The target surface covered by this binder was largely helical, a patch of hydrophobic side chains mixed with polar and charged ones. It belonged to a VapC family toxin from a type II toxin-antitoxin system of Thermococcus sp., and the 72-residue minibinder met it mainly with its third and fourth helices.

The target sequence: MIYVDANIIYNALVETELTDYALKALKFEGKVTSWTAINEVVYTLFRKMAEKEGFRTIYSIKEMPRDLRKGLLDKAYLTVERFLLEKGITSIPEPHNEYVAHQISVEYGLLPADAMILATALSHGIDKIATLDRDFKAAKGIITLLPKEYWGV

The starting binder: GDEEVREAVERLAERLPDPADRERVRSWAASPSAVKRLITTLIAAYNAEEIGRDEQDDILRVLLRFARRHQQ

All structures and binding outcomes here were computed, and none was measured. Each variant was built on the best design so far, called the template, and compared with it. Substitutions were always in the binder.

## Arg61 to Leu

We began on helix 4, where Arg61 only grazed the target's Gln103. Replacing it with Leu presumably made the binder inferior to the template, which was kept. Leu61 lay against the target's Glu107 and made a backbone hydrogen bond with Gln103. Elsewhere, the binder's Lys36 traded the target's Asp127 for Thr144, and its Tyr46 traded Tyr99 for Asn97. That rearrangement may have cost more than the new contacts supplied.

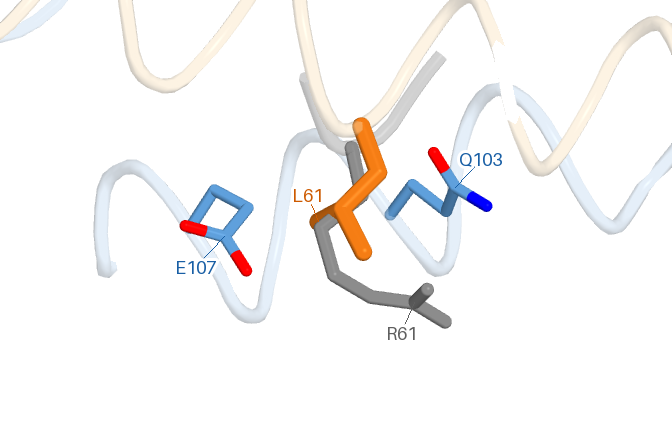
Arg61 to Leu beside the target's Gln103 and Glu107, with the old side chain gray, the new one orange and target residues blue. Throughout, dashed lines are the polar contacts of just the one model drawn; the description keeps to bonds found in a majority of the models.

## Gln56 to Leu

Gln56, also on helix 4, brushed the target's Tyr99 and Val100. In the Leu variant, predicted recognition of the target improved, and this became the template. Leu56 touched the same residues just as lightly, so contacts did not explain the gain, though a nonpolar side chain may have suited those neighbors better.

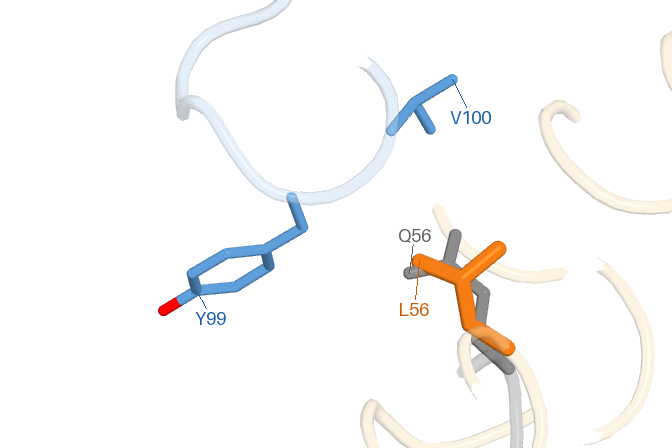
Gln56 to Leu near the target's Tyr99 and Val100.

## Lys36 to Leu

On helix 3, Lys36 rested against the target's Ile142 and formed a salt bridge with Asp127. Changing it to Leu was a large predicted gain for binding, and was carried forward. Leu36 kept both neighbors and added the target's Leu122 and Gly125, while the binder's Ala67 reached Ile142. Covering this hydrophobic patch was probably worth more than the ion pair.

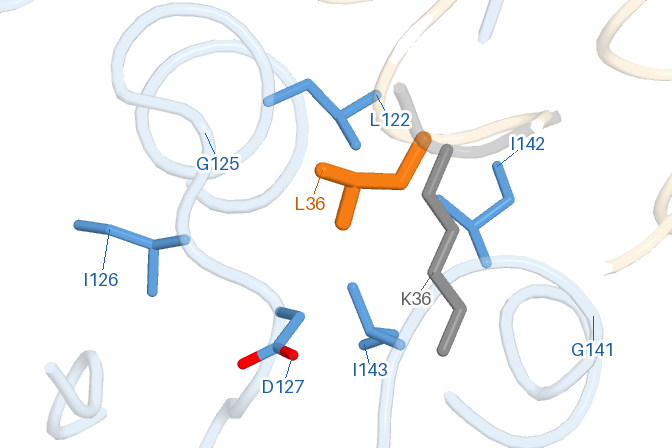
Lys36 to Leu among the target's Leu122, Gly125, Asp127 and Ile142.

## Tyr46 to Trp

Tyr46, further along helix 3, leaned on the target's Tyr99. With Trp in its place, the modelled binder appeared to underperform the template, which stayed. Trp46 still met Tyr99 but found no new partner. Perhaps the larger ring fitted less well, although the contacts did not show why.

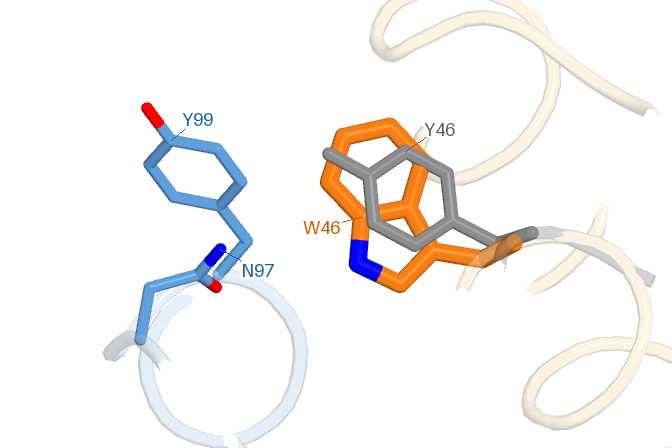
Tyr46 to Trp beside the target's Asn97 and Tyr99.

## Ile43 to Glu, Asp57 to Pro, Leu64 to Gln

Ile43 sat against the target's Val100, Leu122 and Ser123, Asp57 against Gln103, and Leu64 against Gln103, Ile104, Glu107 and Tyr108. Given Glu, Pro and Gln respectively, the binder's hold was expected to loosen greatly, and the variant was dropped. No reliable complex emerged. Polar groups at hydrophobic contacts or a proline within a helix could each have been responsible.

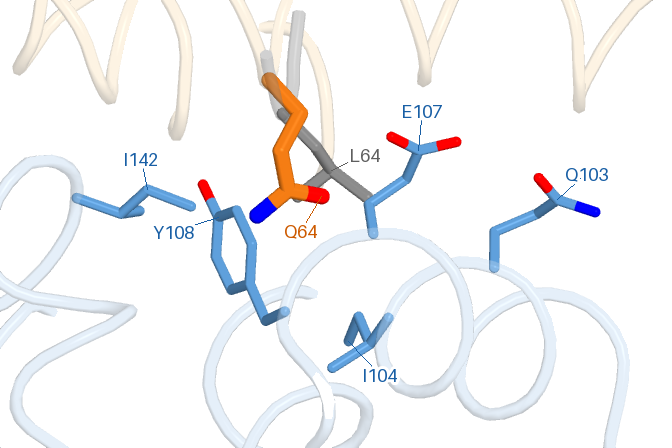
Leu64 to Gln, laid onto the template's pose, near the target's Gln103, Ile104, Glu107 and Tyr108.

## Asp57 to Ile

Next, Asp57, the helix 4 residue touching the target's Gln103, became Ile. This variant was probably indistinguishable from the template in predicted binding, and was not adopted. Ile57 touched Gln103 too, suggesting that this contact did not depend on charge.

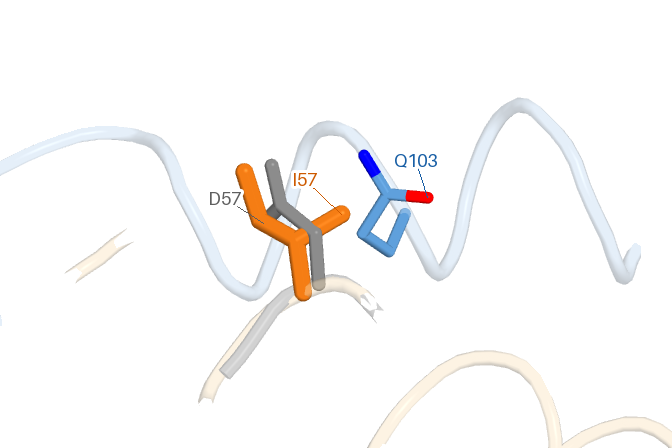
Asp57 to Ile beside the target's Gln103.

## Tyr46 to Gly, Leu56 to Met, Arg65 to Leu

Tyr46 and Leu56 lay near the target's Tyr99, and Arg65 formed a salt bridge with its Glu107. Substituting Gly, Met and Leu, in that order, presumably left the binder far inferior, so the template stood. The variant could not be placed on the target with confidence. It lacked an aromatic ring and a positive charge, and glycine tends to destabilize helices, but these effects could not be separated.

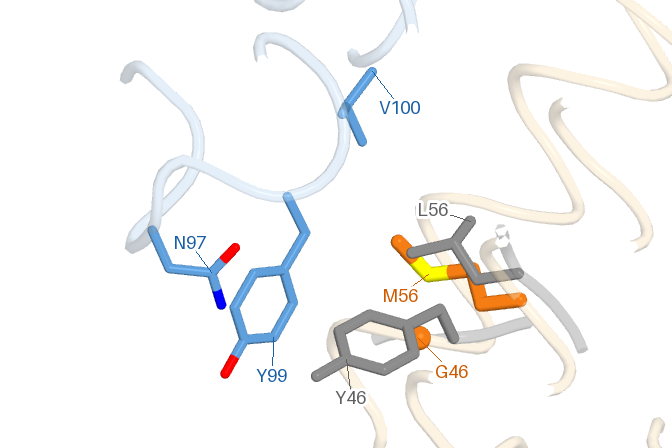
Tyr46 to Gly and Leu56 to Met near the target's Asn97, Tyr99 and Val100.

## Val9 to Ile, Val62 to Thr, Phe66 to Tyr

Val9 on helix 1, and Val62 and Phe66 on helix 4, had no lasting contact with the target. In the variant carrying Ile, Thr and Tyr there, computed recognition improved, and all three entered the template. The new residues made no steady contact either. They may have acted through the binder's own fold, but none could be credited individually.

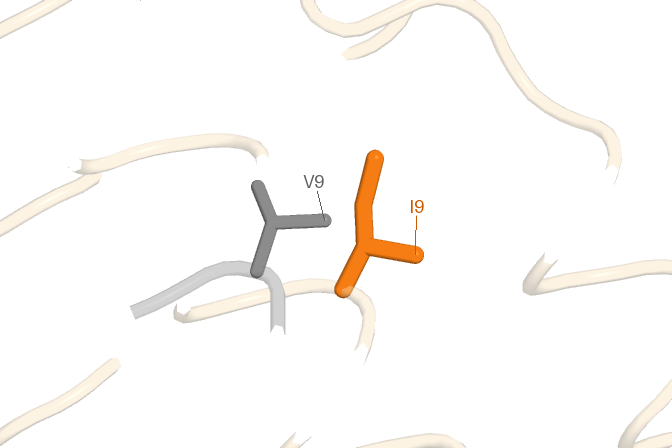
Val9 to Ile, with no target residue close enough to be drawn.

## Arg53 to Ala

Arg53, on helix 4, lay against the target's Tyr99. Trimming it to Ala was a large predicted loss, and was not kept. Ala53 still touched Tyr99, but the binder's Leu56, which in this template rested on the target's Val100, lost that contact. A methyl group probably covered the tyrosine ring much less well than arginine did.

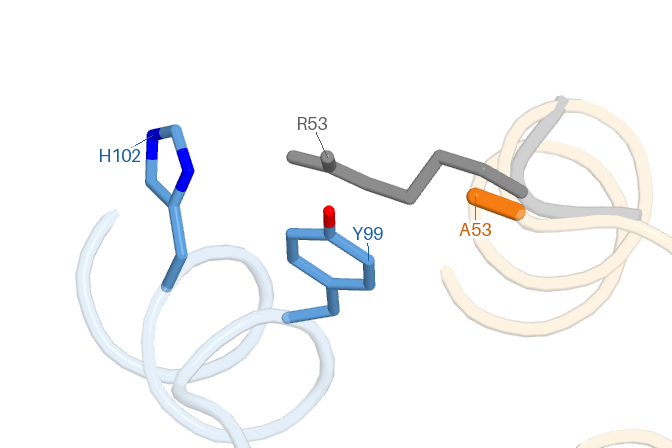
Arg53 to Ala near the target's Tyr99 and His102.

## Ile43 to Leu

Ile43, nestled among the target's Val100, Leu122 and Ser123, was exchanged for its isomer. With Leu in place, the binder appeared to fall far short of the template in the prediction, so Ile stayed. Leu43 had the same partners, although the binder's Leu56 left Val100. Since size and hydrophobicity were essentially unchanged, the site seemed sensitive to where the side chain branched.

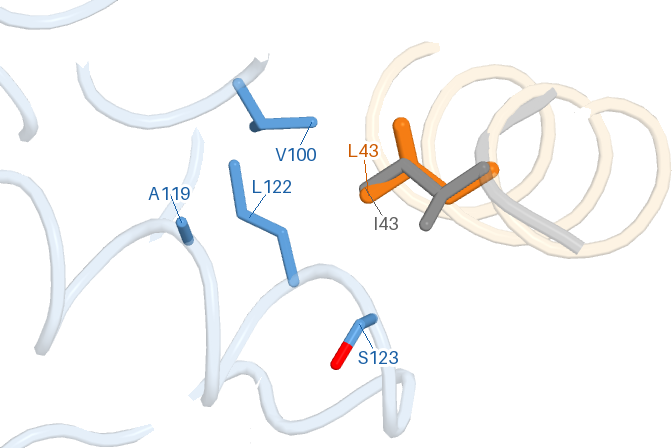
Ile43 to Leu among the target's Val100, Ala119, Leu122 and Ser123.

## Arg53 to Tyr, Leu56 to Met, Arg65 to Trp

These helix 4 residues contacted the target's Tyr99, Val100 and Glu107 respectively. Once Tyr, Met and Trp replaced them, the hold was expected to loosen sharply, and the template remained. Tyr53 still met Tyr99, but Met56 only skimmed that ring, and Trp65 hardly reached Glu107. The vanished salt bridge and thinner packing may both have contributed.

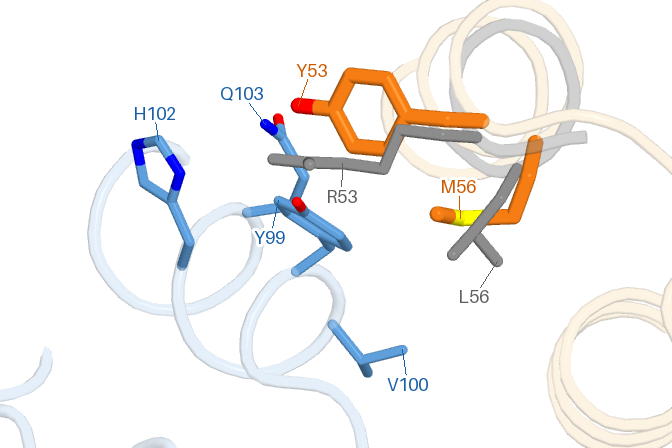
Arg53 to Tyr and Leu56 to Met near the target's Tyr99, Val100, His102 and Gln103.

## Ile43 to Met, Leu64 to Gln, Arg65 to Ala

Here Met replaced Ile43 beside the target's Val100 and Leu122, Gln replaced Leu64 beside Ile104 and Tyr108, and Ala replaced Arg65 opposite Glu107. Modelling marked this variant as probably far looser than the template, and it was discarded. It yielded no trustworthy arrangement on the target. With hydrophobic contacts and a salt bridge altered together, no single cause could be assigned.

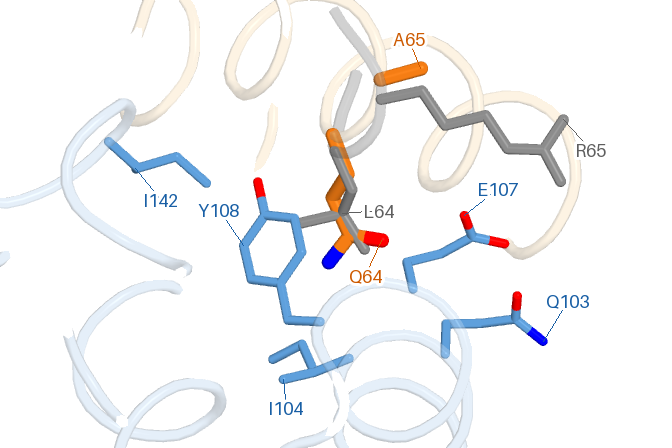
Leu64 to Gln and Arg65 to Ala, laid onto the template's pose, near the target's Ile104, Glu107 and Tyr108.

## Arg65 to Glu

This substitution reversed the charge of Arg65, a salt-bridge partner of the target's Glu107. It presumably made the binder inferior, and the template was retained. Glu65 sat close to Glu107, where the like charges probably repelled. The binder's Arg68 formed a salt bridge with Glu107 instead, perhaps softening the loss.

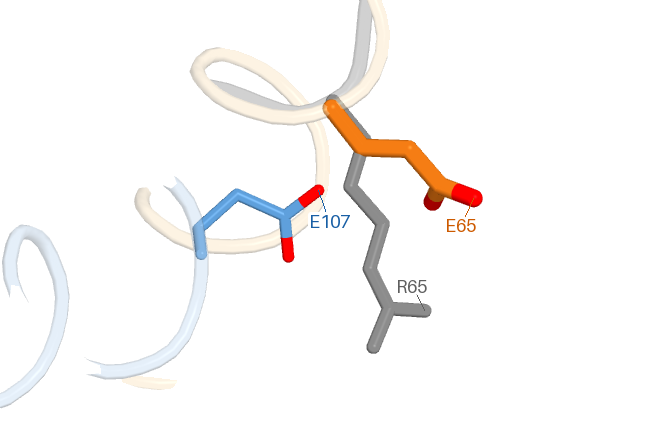
Arg65 to Glu beside the target's Glu107.

## Tyr46 to Met

We returned to Tyr46 and its contact with the target's Tyr99. In the Met variant, predicted recognition was far poorer, so Tyr stayed. Met46 reached both Tyr99 and Val100, while the binder's Leu36 lost the target's Ile142. Taken with the Trp result, this suggested that a ring of tyrosine's size fitted better than a bulkier ring or a flexible chain.

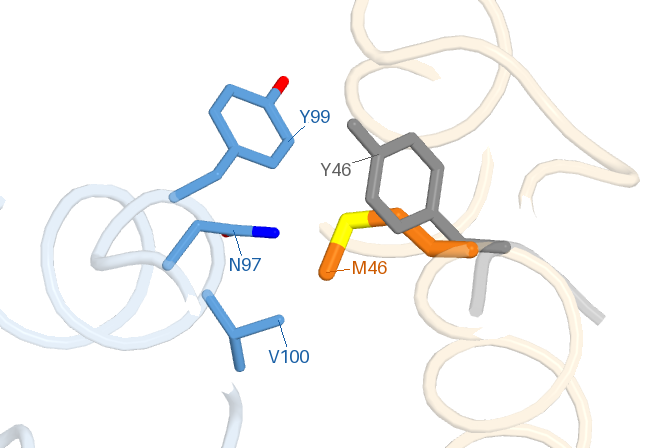
Tyr46 to Met near the target's Asn97, Tyr99 and Val100.

## Ile43 to Gln

Ile43, with its target neighbors Val100, Leu122 and Ser123, next became Gln. This was a large computed loss for binding, and was set aside. Gln43 kept Val100 and Ser123 but lost Leu122. A polar amide probably suited the site poorly and, like leucine, lacked isoleucine's shape.

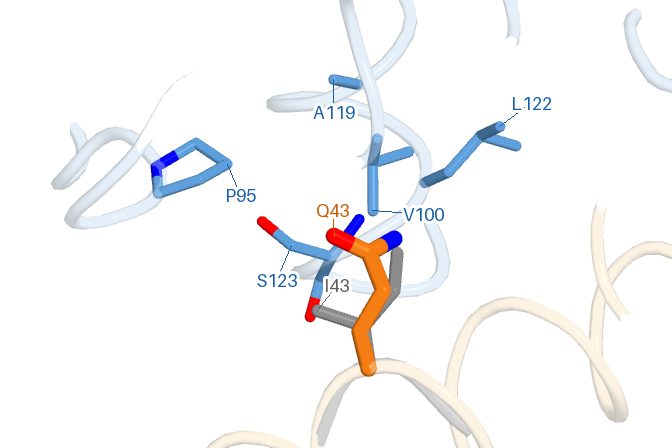
Ile43 to Gln among the target's Val100, Ala119, Leu122 and Ser123.

## Ile39 to Glu

Ile39, a helical turn before Ile43, rested on the target's Leu122. With Glu there, the modelled binder appeared to underperform the template badly, and Ile was kept. No dependable binding position was found. The likely reason was the cost of burying a carboxylate against a hydrophobic surface.

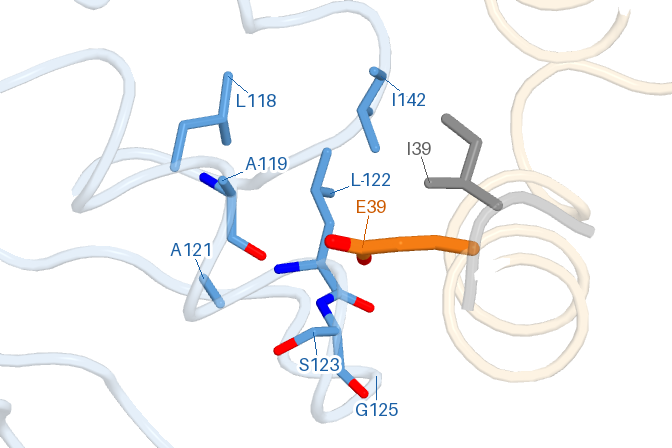
Ile39 to Glu, laid onto the template's pose, near the target's Leu118, Leu122 and Ile142.

## Thr40 to Tyr, Arg53 to Ile, Arg61 to Lys

Thr40 hydrogen-bonded to the backbone of the target's Leu122, Arg53 lay on Tyr99, and Arg61 by now formed a salt bridge with Glu107. With Tyr, Ile and Lys substituted, the hold was predicted to loosen greatly, leaving the template unchanged. Tyr40 spread over the target's Ser123, His124 and Gly125 without that hydrogen bond, Ile53 stayed on Tyr99, and Lys61 scarcely reached Glu107. The lost polar interactions may have mattered, but none was tested alone here.

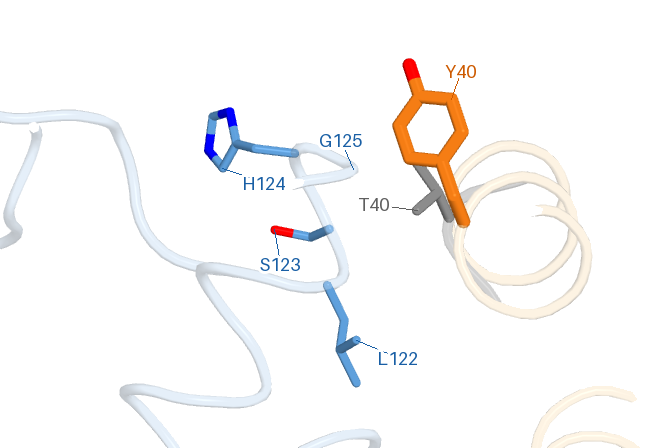
Thr40 to Tyr beside the target's Leu122, Ser123, His124 and Gly125.

## Leu64 to Thr

Leu64 spanned the target's Gln103, Ile104, Glu107 and Tyr108. The Thr variant was probably far looser by prediction, and was not adopted. Thr64 hydrogen-bonded to Tyr108 and kept Glu107, but no longer reached Gln103 or Ile104, and the binder's Leu56 and Leu60 both left the target's Val100. A short polar residue apparently could not replace leucine's nonpolar bulk.

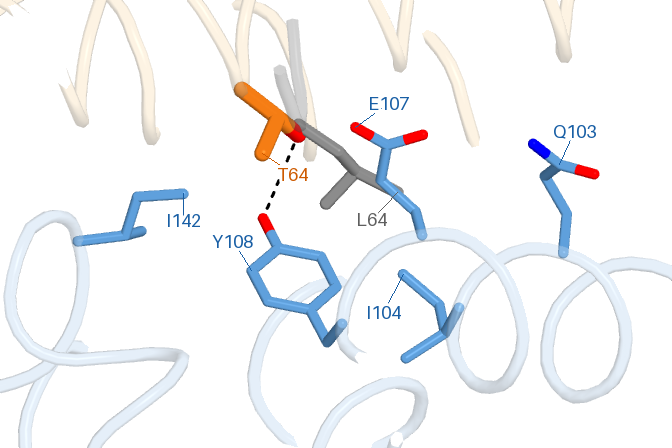
Leu64 to Thr among the target's Gln103, Ile104, Glu107 and Tyr108.

## The design and its target

The best design overall carried Gln56 to Leu, Lys36 to Leu, Val9 to Ile, Val62 to Thr and Phe66 to Tyr. It was predicted to bind far better than the starting binder, through a confidently modelled interface.

Its sequence: GDEEVREAIERLAERLPDPADRERVRSWAASPSAVLRLITTLIAAYNAEEIGRDELDDILRTLLRYARRHQQ

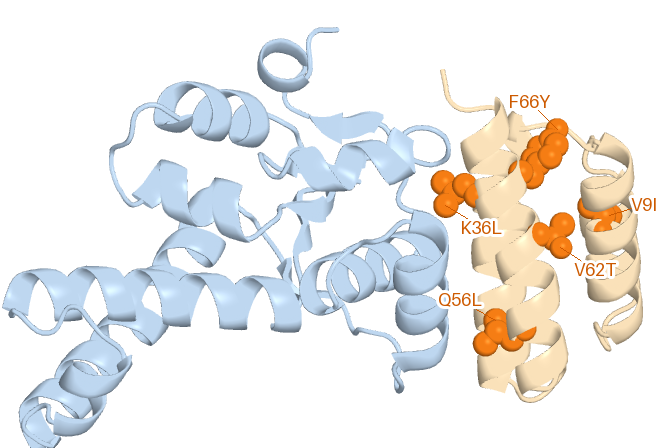
The final complex, with the target pale blue, the binder pale orange and side chains that differ from the start as orange spheres.

So what did this target want? The predictions favored a well-fitted hydrophobic center: the binder's Leu36, Ile39 and Ile43 around the target's Leu122, and its Leu64 against Ile104 and Tyr108. Position 43 preferred isoleucine even to leucine. Near the target's Tyr99 and Val100, they favored Tyr46, Arg53 and Leu56 on the binder, and opposite Glu107, arginines at 61 and 65. The binder's Thr40 and Leu60 also contributed contacts but were never varied alone, while position 57 accepted either Asp or Ile.

The predictions argued against polar or charged side chains at binder positions 39, 43 and 64, a negative charge facing the target's Glu107, shortening Arg53, and exchanging Tyr46 for Trp or Met.